Side-chain replacements in a minibinder designed against the ribonuclease VapC

The target is the ribonuclease VapC from Gammaproteobacteria.

Target sequence: MESYLLDTNVISRLIDRNDPQHMACKAAVETLIKKSARVCLAPQVLFEFWAVATRPAVNNGLGWTPQITNTHVQSLRKLFAVPSDTPRLLDEWQTLVTRFDVCGKRAHDARLAAFMRIHGIVYLLTLNGRDFQGWGLNVREPETLLN

Starting minibinder sequence: DEAFERFLALLSPEEREELIEKMRQDDPEETRRIVQRVVRASLLDALDKDFEKRFARILRLLRANPALKPFADFFERKFG

Backbone model:
Amino acid sequence: MESYLLDTNVISRLIDRNDPQHMACKAAVETLIKKSARVCLAPQVLFEFWAVATRPAVNNGLGWTPQITNTHVQSLRKLFAVPSDTPRLLDEWQTLVTRFDVCGKRAHDARLAAFMRIHGIVYLLTLNGRDFQGWGLNVREPETLLN
Amino acid sequence: DEAFERFLALLSPEEREELIEKMRQDDPEETRRIVQRVVRASLLDALDKDFEKRFARILRLLRANPALKPFADFFERKFG
């Protein structure tokens, strides 16, 4: 059974029907569901979603209240599996960032990669596949799934 | 049964035939897989709409059919 982790930029587009990438992300995730793939979120993805959703629209956020954002977090947690962070996550992350000389904000991407390793999640679905190149991850973008 | 027909309306003709066939064969694992797939696809469609209303409607439809009722309890435990 194939397993996919959804990146924050995918779930943001799933929820915002006005985003130009909404239909592509929705169709990609629908394809995964229809082939009975295991579709997961990380807790990190929900934390990042909250930050994006409640950020003012002028600063590239969704401008939502915490109350509205929470209803969406609840829906996402009902629809997708959300495996727990475990004590192994820190050690795995430290291994990745030292092995691949990870710098700056890419440390957060490395945490997501470590999460995938500890849970045996095979694929990452993201709009920014380039950001995850070179770490031995299986990365997919929504449009490549649709073909 | 009106509730069962409303649930079937969520499925394509091919999915309807597959579900009915697996229910006739008494194949509970495949029946569960099909029901889960359809329910999750319907909930995905509702993410940018009224998700909680759609979830409640799906549970109501499942509970109205004796053959599908056990799946409603499963989804409510897992998703509730």
């Amino acid at each position: 059974m194939e397993s996919y982790l959804l990146d924050t930029n995918v779930i943001s587009r799933l929820i915002d029907r006005n985003d130009p990438q909404h239909m592509a992300c929705k169709a990609a995730v629908e394809t995964l569901i229809k082939k009975s793939a295991r579709v997961c979120l990380a807790p990190q993805v929900l934390f990042e979603f909250w930050a994006v959703a409640t950020r003012p629209a002028v600063n590239n956020g969704l401008g939502w209240t915490p109350q509205i954002t929470n209803t969406h977090v609840q829906s996402l947690r009902k629809l997708f599996a959300v495996p727990s962070d475990t004590p192994r996550l820190l050690d795995e992350w430290q291994t990745l960032v030292t092995r691949f000389d990870v710098c700056g904000k890419r440390a957060h991407d490395a945490r997501l990669a470590a999460f995938m390793r500890i849970h045996g999640i095979v694929y990452l679905l993201t709009l920014n596949g380039r950001d995850f190149q070179g770490w031995g991850l299986n990365v997919r973008e929504p449009e490549t799934l649709l073909n | 049964d009106e509730a069962f027909e409303r649930f079937l309306a969520l499925l394509s003709p091919e999915e309807r035939e597959e579900l009915i066939e697996k229910m006739r064969q008494d194949d509970p694992e495949e029946t569960r897989r099909i029901v889960q797939r359809v329910v999750r696809a319907s909930l995905l469609d509702a993410l940018d709409k009224d998700f909680e209303k759609r979830f409640a409607r799906i549970l109501r439809l499942l509970r109205a059919n004796p053959a599908l009722k056990p799946f409603a309890d499963f989804f409510e435990r897992k998703f509730g």

All structures and binding outcomes described here are computed, and no affinity measurement supports them.

If R37Y, L43M, D48Q and F51Y are tested together, the mutant is expected to come out far behind the baseline, which is the best design so far and here the starting sequence. In the baseline, binder R37 lies against target K34, L43 grazes L79, and F51 packs against S75, K78 and L79. Binder D48 forms a salt bridge with target R17 and hydrogen bonds with R17 and H22. Glutamine lacks the charge for that bridge, but the mutant cannot be placed reliably on the target, and the loss cannot be assigned to one replacement.

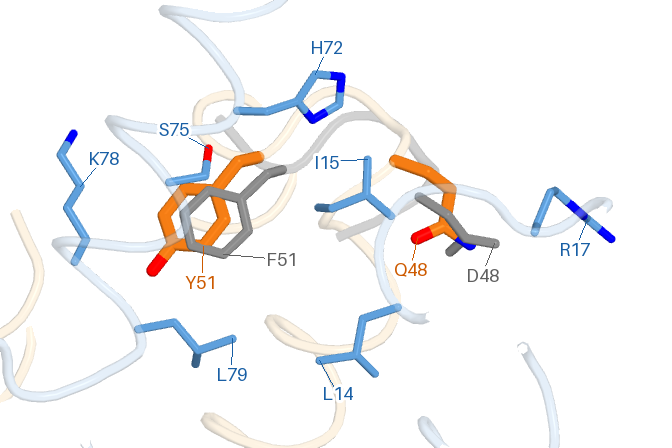
D48Q and F51Y near target R17, S75, K78 and L79, with old side chains in gray, new ones in orange and target residues in blue. Throughout, dashed lines are the polar contacts of just the one model drawn; the text counts only contacts that most of the models share.

The R37Q, L44G, D45Y and F79Y variant is predicted to be a much weaker binder than the baseline. Binder L44, on the third helix, normally fills a largely nonpolar patch formed by target L14, V29, E30, I33 and L79, while D45 pairs with K26. Binder R37 and F79 rest on target K34 and K78, respectively. Glycine removes the leucine side chain and can destabilize a helix, and tyrosine removes the charge at 45. Either could contribute, although no dependable complex emerges to show how.

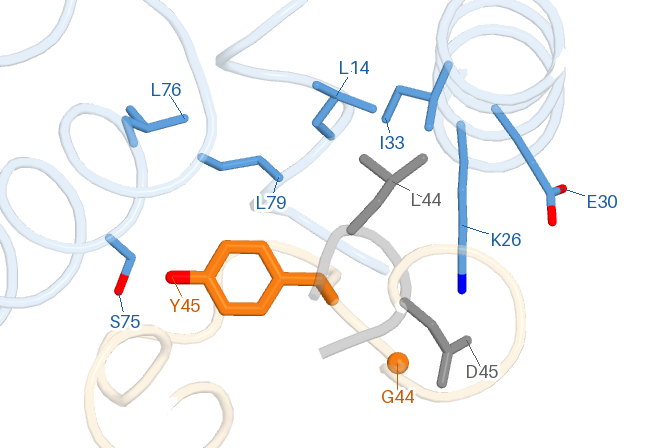
L44G and D45Y, laid onto the earlier design's pose, near target L14, K26, E30, I33 and L79.

For R40N, L43M, L44Y and F51L combined, modelled binding worsens sharply. These replacements shorten the binder side chain that lies on target I33, alter one that brushes L79, put a large polar ring at 44 and remove the ring at 51. Tyrosine may fit poorly in the space that L44 occupies, but the binding geometry is uncertain and the replacements are not separated.

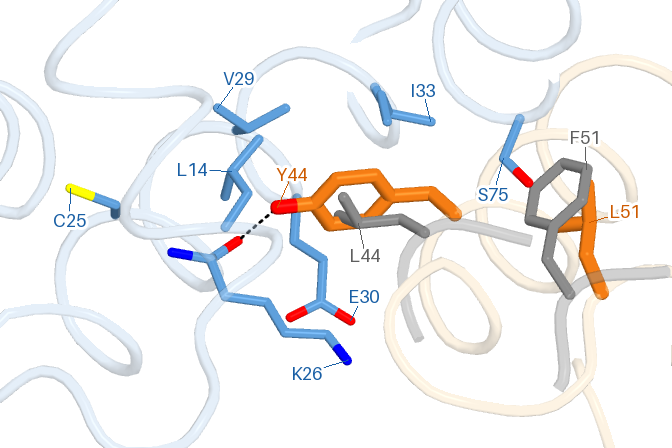
L44Y and F51L near target L14, V29, E30, I33 and S75.

The binder bearing R40K and F51W outperforms the baseline in prediction. Binder K40 keeps the arginine's contact with target I33 and also reaches L79, plausibly using its aliphatic stem as a nonpolar surface. W51, on the fourth helix, stays on target S75 and K78 but leaves L79. Target K78 loses its salt bridge with binder E52 and gains a hydrogen bond to the backbone of binder G80. Neither replacement can be credited alone, and both are carried into the new baseline.

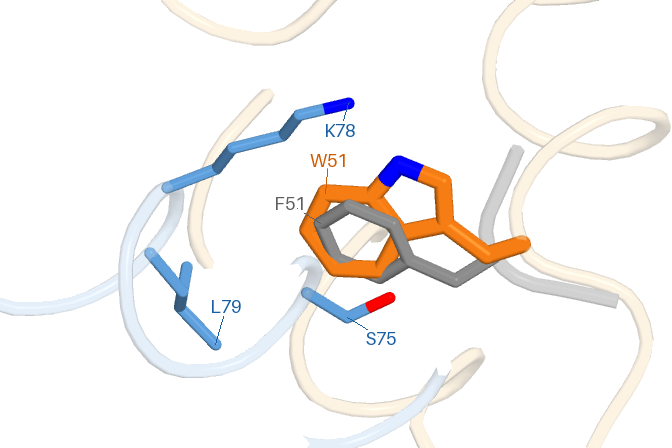
F51W near target S75, K78 and L79.

D48E, applied to this binder, yields a looser predicted binder of the target. From the loop after the third helix, D48 packs against target I15, R17 and H22, with hydrogen bonds to R17 and H22. E48 retains the packing and salt bridge with R17 but loses the rest. Since the charge is unchanged, the shorter reach of aspartate appears to matter here.

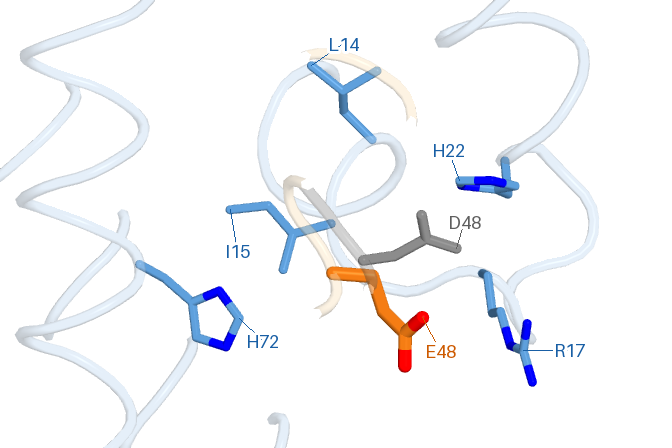
D48E near target I15, R17 and H22.

Should the binder carry E15A, A41Y, D45S and G80A, its computed affinity will fall steeply. The salt bridges from binder E15 to target K34 and from D45 to K26 both disappear, and A80 loses the backbone hydrogen bond to target K78. Y41 now lies on target E30 and K34, and S45 hydrogen bonds to E30, but binder K40 and L44 leave target L79 and L47 leaves S75. The new contacts apparently fail to offset the lost charge pairs and central packing.

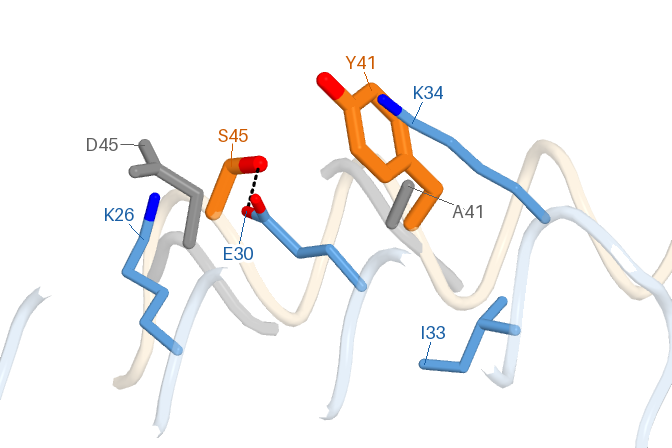
A41Y and D45S near target K26, E30, I33 and K34.

If E15F and R37G are tested together, the mutant should come out behind the baseline in predicted binding. Binder F15 still touches target K34 but cannot form a salt bridge. G37 gives up the arginine's packing on target I33 and K34 and its hydrogen bond to the K34 backbone. Binder R33 gains a hydrogen bond to target S36, while D48 loses H22. Weaker coverage of the end of this target helix is a plausible cause, to which either replacement may contribute.

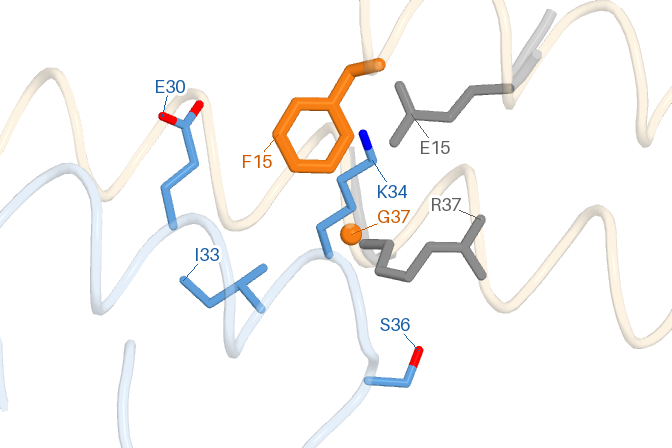
R37G and E15F near target I33, K34 and S36.

The A41G variant is modelled as a weaker binder than the baseline. Binder A41 only skims target E30, I33 and K34, and G41 retains just a faint contact with I33. The hydrogen bond from binder D48 to target H22 also goes. So little direct contact is lost that greater flexibility in the binder's third helix may be part of the explanation.

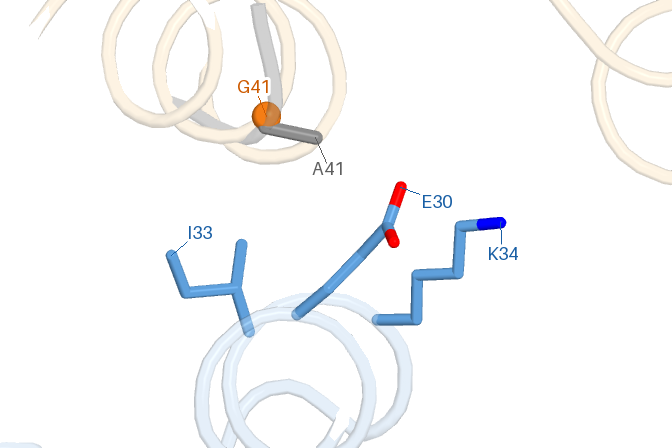
A41G near target E30, I33 and K34.

With K78F in the binder's fifth helix, predicted binding worsens. Both the lysine and the phenylalanine make only marginal contact with the target's own K78. Elsewhere, binder K40 comes off target I33 and W51 comes off target K78. The local contacts do not explain the outcome, which may reflect an indirect shift in the interface.

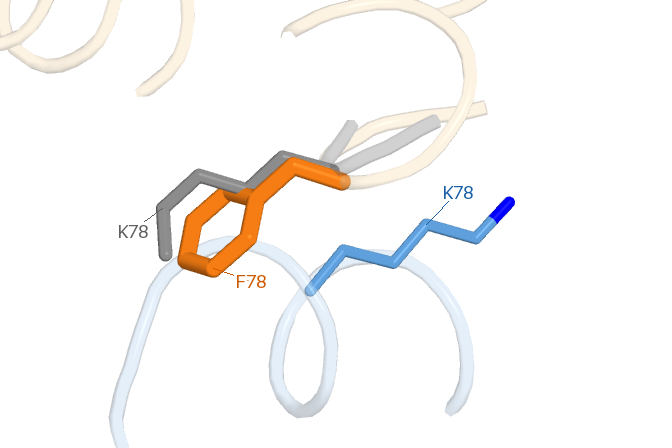
Binder K78F near target K78.

The binder bearing D45S alone underperforms the baseline in the calculations. Binder D45 forms a salt bridge with target K26, which the short, neutral serine hardly reaches, and D48 again loses target H22. The unfavorable approach of binder K49 to target K26 is relieved, but evidently not to net benefit. This single replacement supports a role for negative charge at 45.

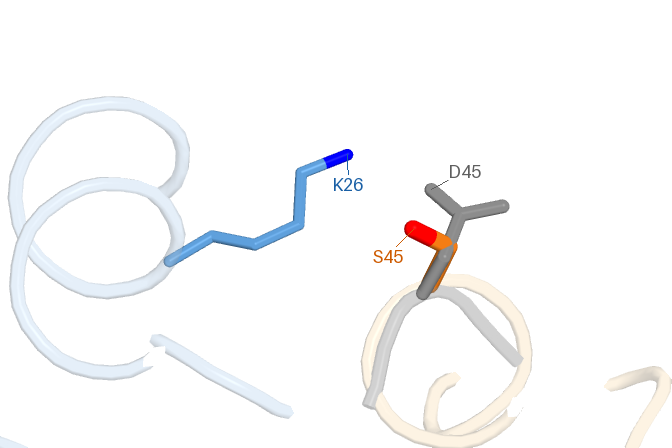
D45S near target K26.

L47V, applied to this binder, is expected to loosen binding to the target. Binder L47 sits among target L14, S75, L76 and L79. V47 loses this packing, touching I15 and making a backbone hydrogen bond to H72 instead, while binder D48 separates from target H22. Valine is also hydrophobic, so its shorter, β-branched shape is the likely shortcoming.

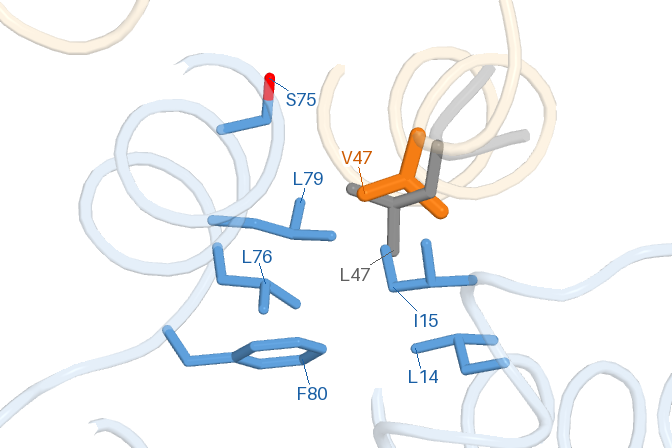
L47V near target L14, I15, S75, L76 and L79.

Should the binder carry K40W, its predicted affinity will drop greatly. W40 keeps the lysine's contacts with target I33 and L79, adds V39 and F80, and hydrogen bonds to the L79 backbone, while binder D48 loses target H22. The contacts do not account for a decline of this size. A rigid indole may disturb the seating of the helix more than a flexible lysine does, and the added contact is no guarantee of a better design.

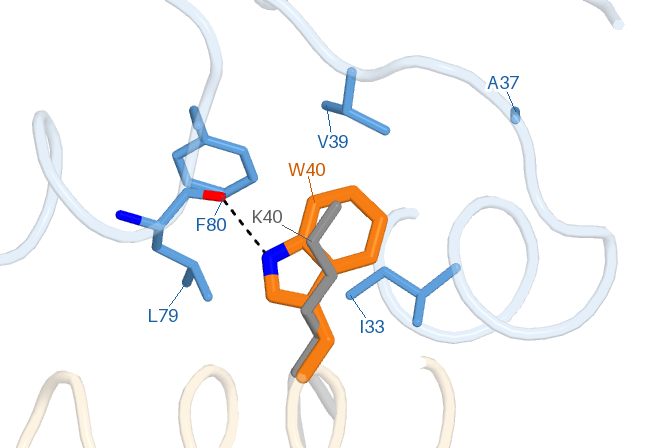
K40W near target I33, V39, L79 and F80.

If A41N and L47Y are tested together, the mutant is predicted to trail the baseline by a wide margin. No trustworthy bound structure is obtained. Asparagine brings a polar group with modest helix propensity to the site facing target E30, I33 and K34. Tyrosine brings bulk and a hydroxyl to the leucine-lined site of binder L47. Crowding there is plausible, but the two effects cannot be distinguished.

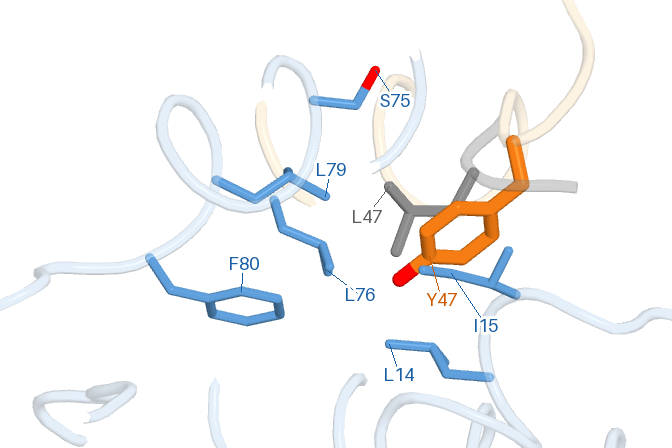
L47Y near target L14, S75, L76 and L79.

The A41M, L44A, D45N and D48W variant is computed to be a far weaker binder than the baseline, again without a well-defined complex. Besides enlarging the side chain at 41, it cuts back binder L44 on the nonpolar patch and removes the carboxylates that pair with target K26 and R17. Losing central packing and both charge pairs at once would be sufficient reason, so the result says little about methionine at 41.

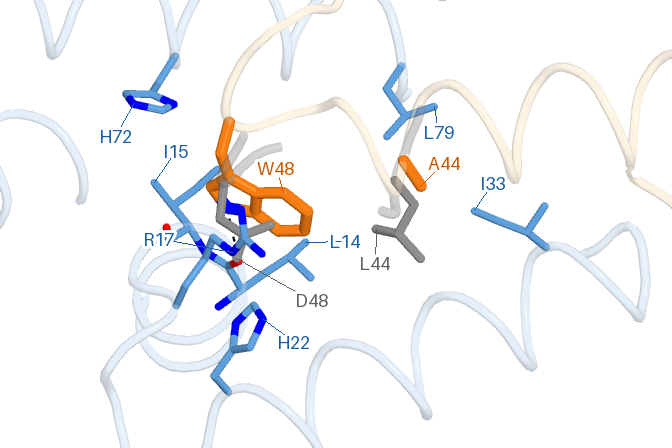
D48W and L44A near target L14, R17, H22, I33 and L79.

With W51Y, modelled binding improves. Like the tryptophan, binder Y51 packs against target S75 and K78. Binder E52 recovers its salt bridge with target K78 and L47 gains contact with F80, while binder F79 and G80 let go of target K78. The smaller ring may allow its neighbors to settle more favorably. Tyrosine at 51 was also in the first mutant, which suggests that the other replacements or the different background caused that decline. W51Y joins the baseline.

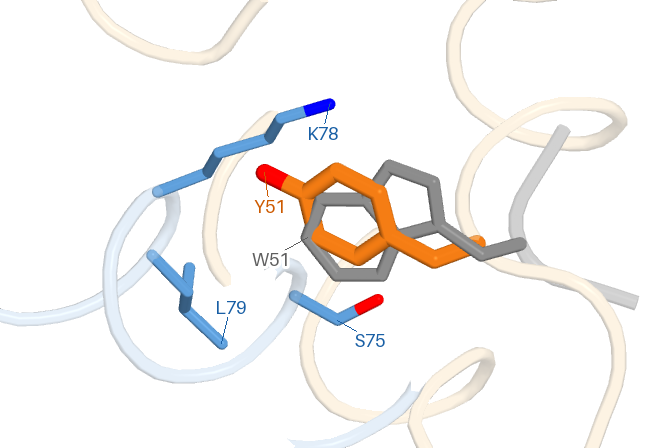
W51Y near target S75, K78 and L79.

The binder bearing E15D, R33H, A41L and E52D is predicted to outperform the baseline. Binder L41 packs against target E30, I33 and K34, which alanine only skimmed. D52 preserves the salt bridge with target K78, D15 loses the one with K34, and binder position 33 has no lasting target contact before or after. Leucine favors helices and adds nonpolar surface beside target I33, making it a plausible source of the gain, though it is not tested alone. All four replacements are carried forward.

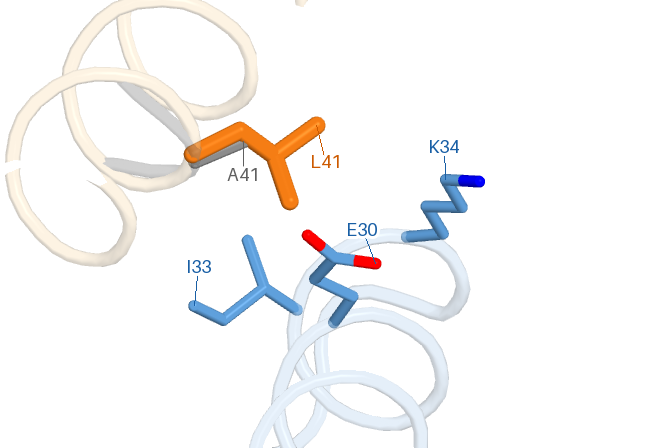
A41L near target E30, I33 and K34.

L44I, D45N, L47F and F79I, applied together, yield a much looser predicted binder. Binder I44 keeps target L14, V29 and E30 but loses I33 and L79, F47 loses F80, and N45 exchanges the salt bridge with K26 for a hydrogen bond. Binder I79 gains packing on target K78 and L79 and a backbone hydrogen bond with K78, and binder L43, E76 and K78 also make new contacts. Meanwhile, binder D48 leaves target H22 and Y51 leaves K78. The gains, mostly near the binder's C terminus, seem not to compensate for a poorer central fit.

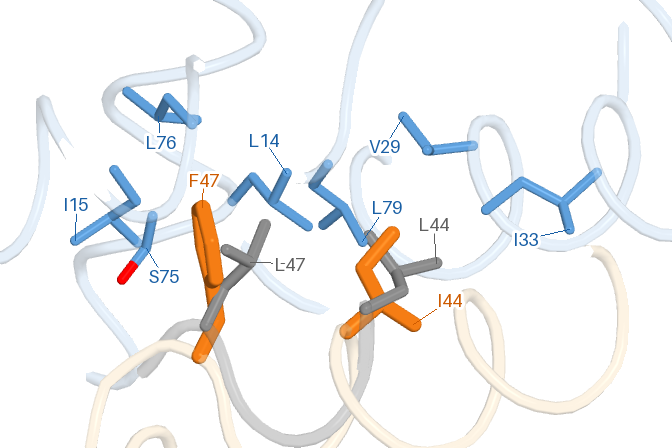
L47F and L44I near target L14, V29, I33, L76 and L79.

The best design overall therefore carries E15D, R33H, R40K, A41L, F51Y and E52D relative to the start. It is predicted to bind far better than the starting design, with a confidently modelled interface.

Final minibinder sequence: DEAFERFLALLSPEDREELIEKMRQDDPEETRHIVQRVVKLSLLDALDKDYDKRFARILRLLRANPALKPFADFFERKFG

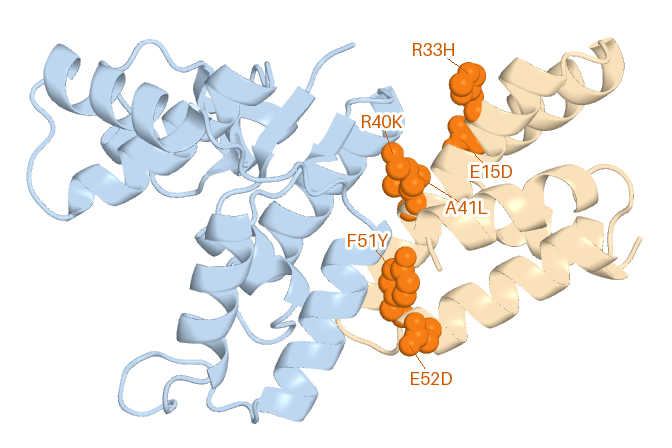
The final complex, with the target in pale blue, the binder in pale orange and side chains that differ from the start as orange spheres.

The predictions favor a binder whose third helix lays leucines on the target's nonpolar patch: L44 against target L14, V29, I33 and L79, and L47 against L14, I15, L76, L79 and F80. The evidence is most direct at 47, since position 44 changes only in combinations. Beside them, the favored design covers target I33 with R37, a flexible K40 and L41, and places a tyrosine at 51 against target S75 and K78. Acidic side chains meet the surrounding positive charges, with D45 at target K26, D48 at R17 and D52 at K78. The predictions disfavor glycine in the contacting helix, tryptophan at 40, smaller, β-branched or aromatic substitutes for the central leucines, loss of charge at 45, and a longer acid at 48.